Biochemist: A tryptophan in one of the target's loops stands out at this site, among leucines, tyrosines and histidines. The target is a polysaccharide deacetylase family protein from an unclassified Dysgonomonas, possibly a single domain of it, and the binder is a nanobody.

Target sequence: MFSADSVFEGAPSILKTLDKNKIKASFFLTGNCLRMKEHEPVIKEIIRKGHYVGGHSDKHLLYAPWGNRQQSLVSADSLINDLRQNMAELAKFGIDISKVHYYLPPYEWYNLSNVGLVEAQGQVVINFTSGLRTAADYTTPDMKNYMSSQQLIDQLFTFEKENGLNGGIILIHPGTHPTRTDKLYLRLDEIIKELKKKGYSFDRL

Starting nanobody: QVQLQESGGGLVQAGGSLRLSCAASGSLSSSFIGGWYRQAPGKQREFVAISQRRSIDYAGSVKGRFTISRDNAKNTVYLQMNSLEPEDTAVYYCNVLDLRQEYWGQGTQVTVSA

Predicted starting complex, target first:
């Protein structure tokens, strides 16, 4: 799965790699991402190629604090209105919202109250497989928690060896801060080829 | 590397006002999330207010009386507290979330006398 807010520079490269490998994948886009005119051509191409496109909120607001996940940081009305606006932005691209079943909360971080609100709007909360670290590709070298793309790949295959990846969901960001020059999405073909060697197949949601 | 310092707490009579400030001693991104929590004696820390991007939310008990604001140029978050009640007596903590990192201040005491 691929999730994006305002930065989306890797999307053309990802699409080329997915085409080369004959893979349909899943994209989760914020309203911020969808409103940026420079993203229109690649978003239309994602849709045309038959990838899943779902929501990642409208404004990418954090639902719960990192240190107290059970506390909600957004009101019920704010969450519902934001989700509706995210669906409206998807609909502007001609997406049939009645077929948009899966929703990825912003920052992939949420509580049971947030899930209940999303489900009341007729969507299913989805997330990447617990214990995978590829989502840390947002990190930059100046961060305390920085992980290089090689470290993320090594962790992915360590996890695969210990747990397997059948039915697993891998999250990669198709856009990251410019100071991260070590783009994980540029290593996507290598990851796909190694997983295919191990007998895995790939599918969209 | 980011340290938070709260100021503006103190003793005030019911119906009074206080303004809390939270200054960061480091670099924050322009998309940092600023918030306020409070803890009364013998109670759990509770959410008060949050400012993230252009969105603001409050706890129901303070809505309409408290106003959160921020100055991104100064890396500072404010809490304007009006119409204070004795039930608002607590230690108030600043919270900053930036680039998936969480920072807490040491707290400032607010005491509202009847």

Structural biologist: All the structures and binding effects here are computed, with nothing measured. Numbering runs sequentially along each chain, without an antibody scheme. Each step is compared with the baseline, the best design so far. The starting nanobody has no reliably predicted placement on the target.

Biochemist: What does Ile33Leu do in the nanobody's CDR1?

Structural biologist: The predicted effect is negative. It only moves a branch in a hydrophobic side chain, and neither version settles into a trustworthy pose, so contacts cannot explain the difference. Ile33 stays.

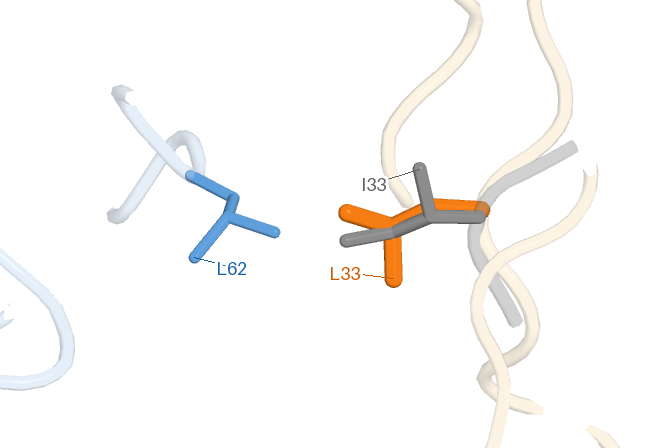
Ile33Leu is shown near Leu62, with the old side chain gray, the new one orange and the target's residues blue. In every panel, a dashed line is a polar contact in that particular model; only those that persist from model to model count as bonds in the text.

Biochemist: And Asp57Asn, in CDR2?

Structural biologist: That is a far better predicted binder, and it becomes the baseline. A well-defined pose appears, with Asn57 hydrogen-bonding to the backbone of the target's Leu73 and resting against Leu73 and Val74. A neutral amide can donate hydrogen bonds and probably tolerates these greasy neighbors better than a charged carboxylate.

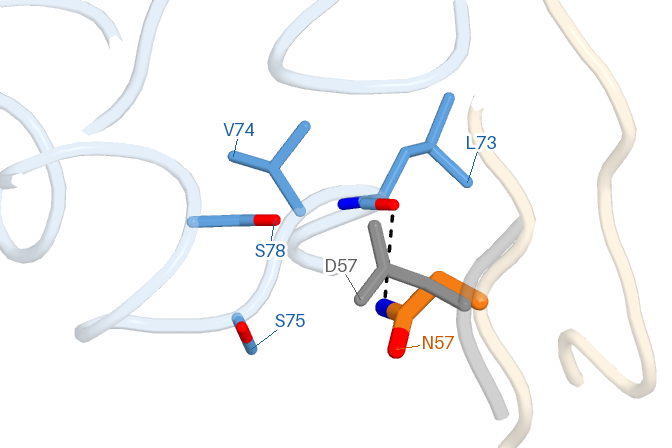
Asp57Asn is shown with the target's Leu73, Val74, Ser75 and Ser78.

Biochemist: What about Arg53Ile with Asn57Tyr, both in CDR2?

Structural biologist: The calculation strongly disfavors the pair, and it is dropped. The pose becomes uncertain again. In the baseline, Arg53 forms a salt bridge with the target's Asp5 and a hydrogen bond to its Lys59 backbone, neither possible for an isoleucine side chain. The amide that holds the Leu73 backbone goes too, so either replacement could be responsible.

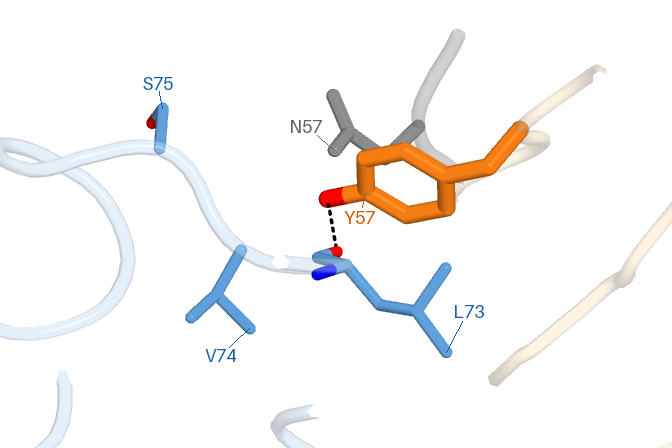
Asn57Tyr is shown beside the target's Leu73, Val74 and Ser75.

Biochemist: How does Leu99Arg fare in CDR3?

Structural biologist: It is predicted to bind much more tightly and is carried forward. Leu99 lies against the target's Met143 and His177. Arginine keeps that packing and adds a salt bridge to Asp142, while the nanobody's Arg100 gains a hydrogen bond to the target's Tyr107 backbone. A long aliphatic stem with a charged tip seems to suit this mixed surface.

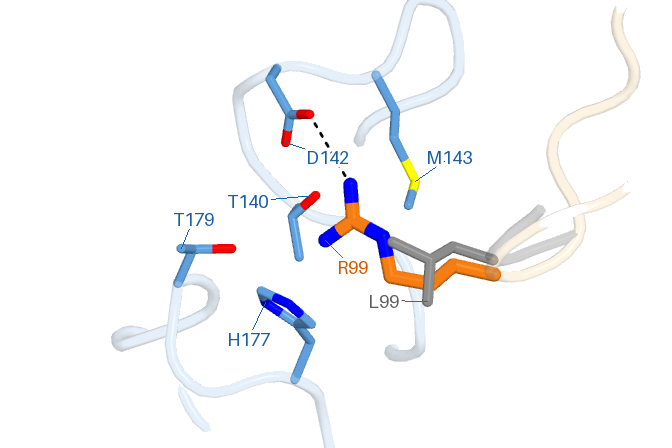
Leu99Arg is shown among the target's Thr140, Asp142, Met143, His177 and Thr179.

Biochemist: Suppose Ile33Phe in CDR1 comes with Arg53Lys in CDR2.

Structural biologist: The result is a much poorer predicted binder, so the baseline stands. Phe33 keeps isoleucine's contact with the target's Leu62 and also reaches Tyr107. But Lys53 loses the Asp5 salt bridge and only grazes the target's Asn32, and Arg100 loses its bond to the Tyr107 backbone. Positive charge alone may not substitute for arginine, though the bulky ring could also be at fault.

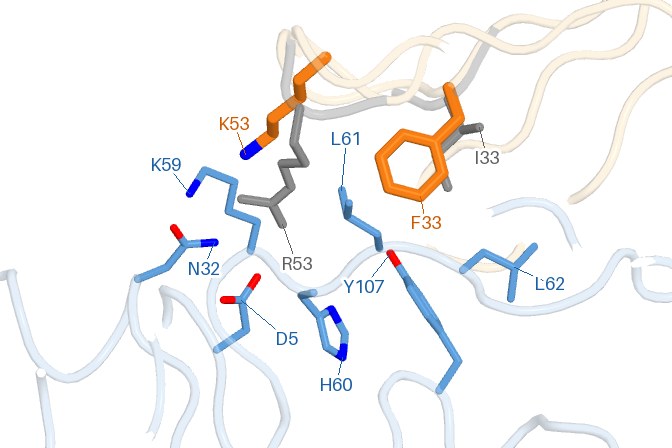
Ile33Phe and Arg53Lys are shown with target residues including Asp5, Asn32, Leu62 and Tyr107.

Biochemist: What happens with Arg54Gly and Ser55Val in CDR2?

Structural biologist: Together they are predicted to be helpful, and both enter the baseline. Position 54 makes no lasting target contact either way, while Val55 offers the target's Leu61 a more hydrophobic partner than serine. Arg53 trades its Asp5 salt bridge for packing on Lys59 and a hydrogen bond to Tyr107. The nanobody's Leu97 also meets Tyr107, and Ile33 eases away from Leu62. Glycine's flexibility or valine's packing might drive this, but their effects cannot be separated.

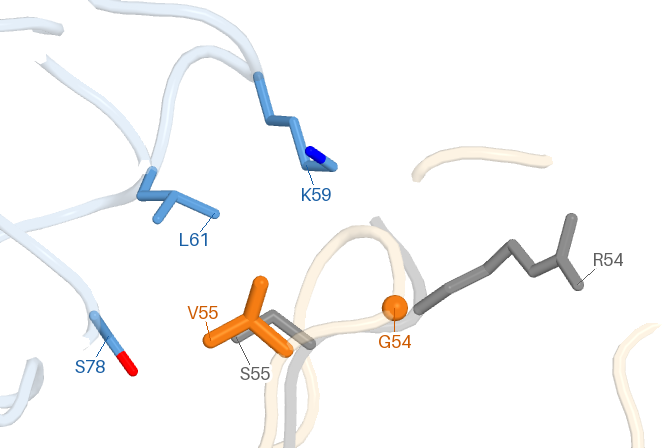
Arg54Gly and Ser55Val are shown near the target's Lys59, Leu61 and Ser78.

Biochemist: Back at position 57, what does Asn57Ile give?

Structural biologist: A large negative predicted effect, so Asn57 remains. Isoleucine loses the hydrogen bond to the target's Leu73 backbone and only brushes Leu73 and Val74. Arg53 and Leu97 also lose their Tyr107 contacts, although others form with Asp5 and Leu62. Despite its hydrophobic neighbors, this position appears to need a compact, neutral hydrogen-bonding group.

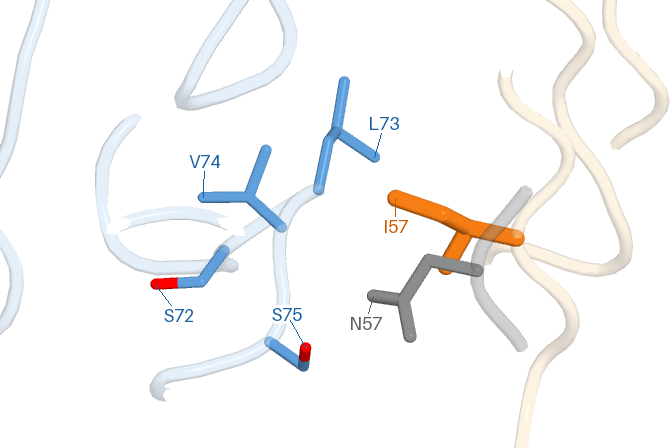
Asn57Ile is shown alongside the target's Ser72, Leu73, Val74 and Ser75.

Biochemist: And Ile33Val in CDR1 with Arg99Thr in CDR3?

Structural biologist: That variant is predicted to bind more weakly and is set aside. Val33 packs against the target's Leu62, which Ile33 now hardly reaches. In this baseline, Arg99 hydrogen-bonds to the target's Thr140 and lies on Met143 and His177, whereas threonine keeps only Met143. Arg53 also switches from Tyr107 to Asp5. Lost reach at 99 is a plausible cause, though it is not isolated.

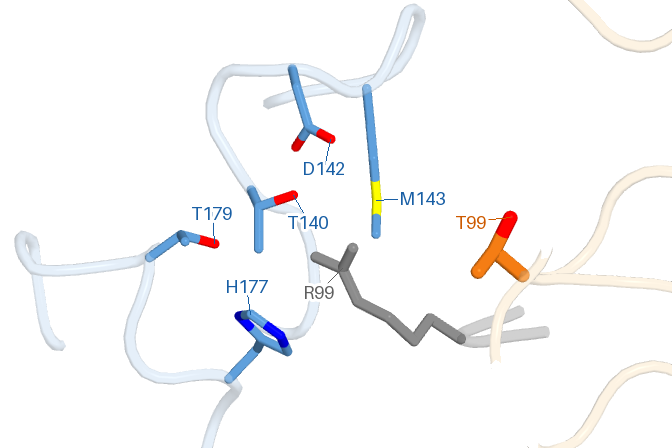
Arg99Thr is shown with the target's Thr140, Asp142, Met143, His177 and Thr179.

Biochemist: What comes of Arg100Ile and Glu102Trp, both in CDR3?

Structural biologist: They are predicted to be very harmful together, and neither is kept. Ile100 preserves arginine's packing on the target's Tyr107 and Tyr138 but gives up the salt bridge to Glu108. Trp102 spreads over Leu62, Pro65 and Trp66, where glutamate touches just Trp66, and the nanobody's Leu97 loses its own Trp66 contact. The extra hydrophobic surface may be poor compensation for a charge pair, or the indole may crowd Leu97.

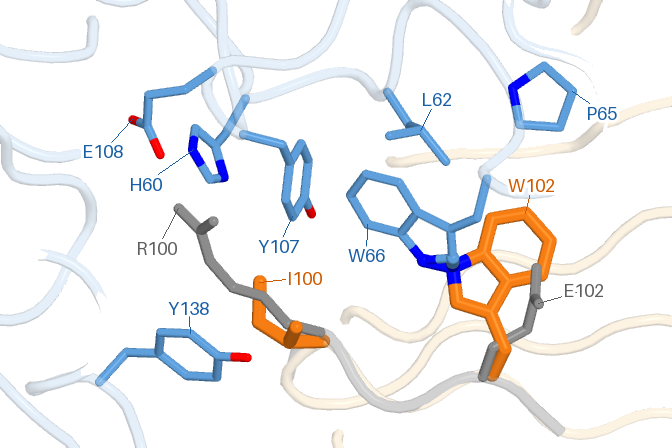
Arg100Ile and Glu102Trp are shown with target residues including Trp66, Tyr107, Glu108 and Tyr138.

Biochemist: How about Ile50Tyr in CDR2?

Structural biologist: It is heavily disfavored by the calculation, so Ile50 stays. Both side chains sit against the target's Leu73, and Arg53 even regains its Asp5 salt bridge. The contacts do not explain the drop, though the larger ring may fit poorly.

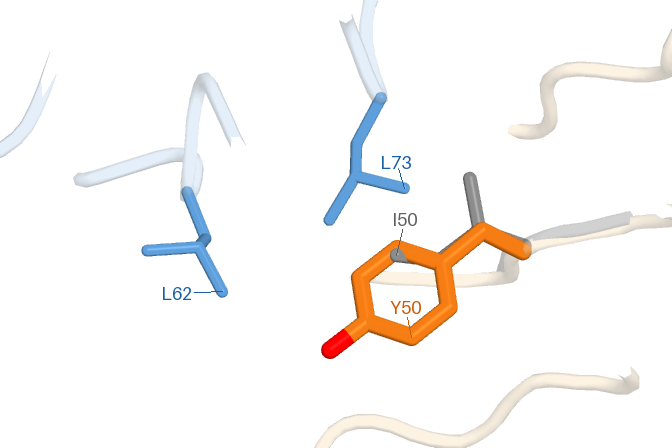
Ile50Tyr is shown next to the target's Leu62 and Leu73.

Biochemist: What does Ser29Thr do in CDR1?

Structural biologist: It is predicted to be harmless, with no clear gain, and the baseline keeps serine. Neither residue touches the target consistently, so the added methyl group presumably has little to act on.

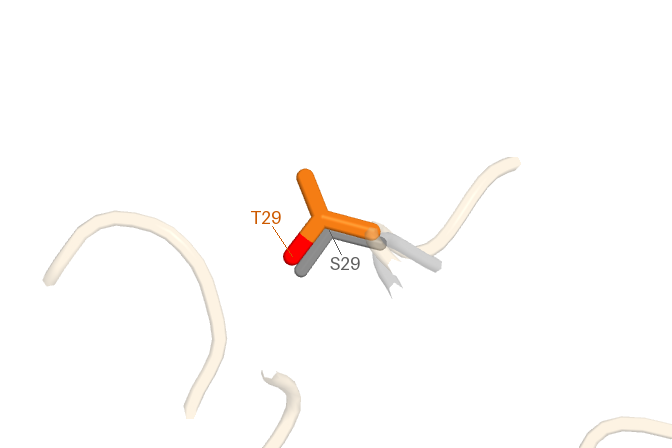
Ser29Thr is shown with no target residue close enough to be drawn.

Biochemist: And Gln52Ser in CDR2 with Arg99Asn in CDR3?

Structural biologist: This pair is predicted to bind far more weakly and is not adopted. Gln52 lies across the target's Leu61 and Leu62 and hydrogen-bonds to the Leu62 backbone, while serine scarcely reaches either. Asn99 retains Met143 but loses Thr140 and His177. New contacts from Ile33, Arg53 and Leu97 do not rescue it. Both replacements shorten a side chain, and either could be costly.

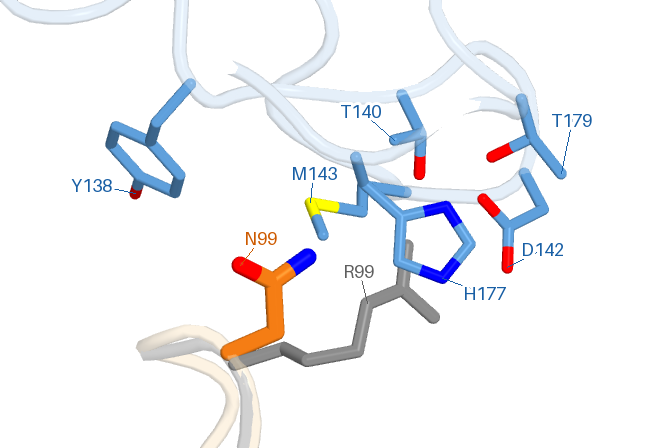
Arg99Asn is shown with target residues including Thr140, Met143 and His177.

Biochemist: What if Gln52Leu in CDR2 accompanies Glu102Arg in CDR3?

Structural biologist: The predicted effect is strongly negative, and the baseline holds. No dependable pose remains, so the new contacts are unknown. Leucine's side chain cannot make glutamine's hydrogen bond to the target's Leu62 backbone, and arginine reverses the charge beside Trp66. Either might unsettle the complex.

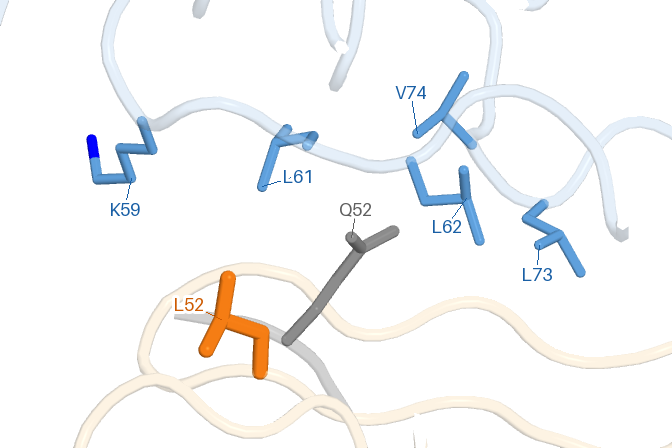
Gln52Leu is shown near the target's Leu61 and Leu62, with the variant laid onto the earlier design's pose.

Biochemist: How do Arg99Pro and Gln101Asn fare in CDR3?

Structural biologist: They make a far poorer predicted binder and are discarded. Pro99 leaves the target's Thr140, Met143 and His177, instead touching Tyr107 and forming a backbone hydrogen bond with Trp66. Asn101 loses glutamine's contact with Met143. Farther off, the nanobody's Phe47 lets go of Leu73, Gln52 stops packing on Leu62, and Arg53 loses its bond to Tyr107. That suggests the whole nanobody shifts, perhaps because proline constrains the loop.

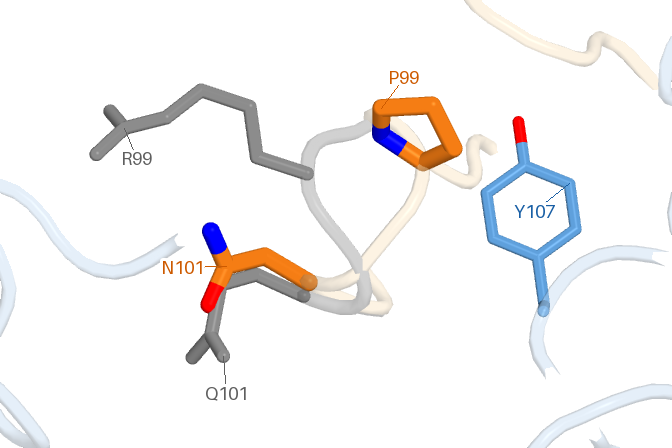
Arg99Pro and Gln101Asn are shown with the target's Tyr107, with the old binder laid onto the new pose.

Biochemist: What about Glu102Leu alone, in CDR3?

Structural biologist: The calculation disfavors it, and Glu102 is retained. Both residues rest on the target's Trp66, so the contacts offer no explanation. Glutamate's charge may suit a partly exposed position, which would fit the tryptophan and arginine variants too.

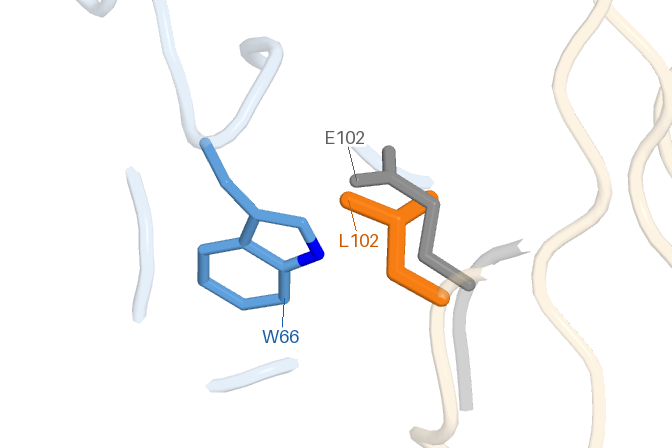
Glu102Leu is shown against the target's Trp66.

Biochemist: And Ser31Thr in CDR1?

Structural biologist: The predicted effect is neutral, so Ser31 stays. Neither side chain has a stable target contact. Arg53's salt bridge to the target's Asp5 reappears without benefit, suggesting that this bridge is not decisive.

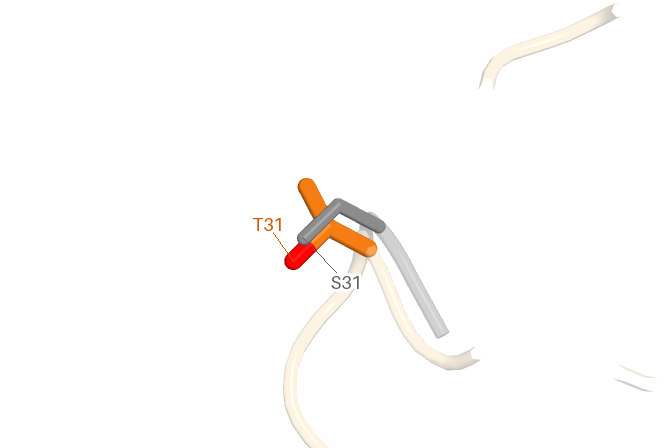
Ser31Thr is shown with no target residue near enough to appear.

Biochemist: Which design comes out best overall?

Structural biologist: The one carrying Asp57Asn, Leu99Arg, Arg54Gly and Ser55Val. It is a far better predicted binder than the start, with a confidently modelled interface, though real binding is unknown.

Final nanobody: QVQLQESGGGLVQAGGSLRLSCAASGSLSSSFIGGWYRQAPGKQREFVAISQRGVINYAGSVKGRFTISRDNAKNTVYLQMNSLEPEDTAVYYCNVLDRRQEYWGQGTQVTVSA

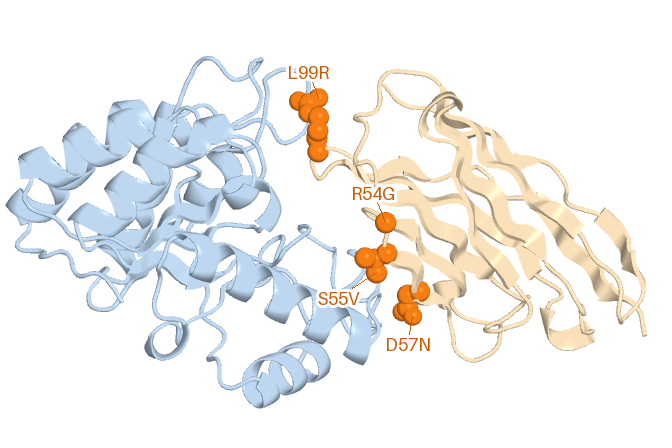
The final complex is shown with the target pale blue, the binder pale orange and the side chains that differ from the start as orange spheres.

Biochemist: So what does this target want from a binder?

Structural biologist: The predictions favor side chains that combine packing with a well-placed polar group. The clearest cases are Asn57, a neutral amide at the target's Leu73 backbone, and Arg99, which spans Met143 and His177 to reach Thr140 or Asp142. Paired replacements suggest, less firmly, keeping Gln52 at the target's Leu62 backbone, Arg53 at Lys59, His60 and Tyr107, and Arg100 at Tyr107, Tyr138 and Glu108.

Around these, the model places the nanobody's aliphatic Ile50 on Leu73, Val55 on Leu61, and Leu97 on Trp66 and Tyr107. Glu102 also meets Trp66, and Gln101 touches Met143. From the framework, Tyr37 packs on the target's Pro65, and Phe47 on Gln71 and Leu73.

The calculations argue against aspartate or isoleucine at 57, tyrosine at 50, leucine at 102 and shorter side chains at 99, while threonine at 29 or 31 makes little difference. Above all, they disfavor giving up a hydrogen bond or salt bridge simply to add hydrophobic surface.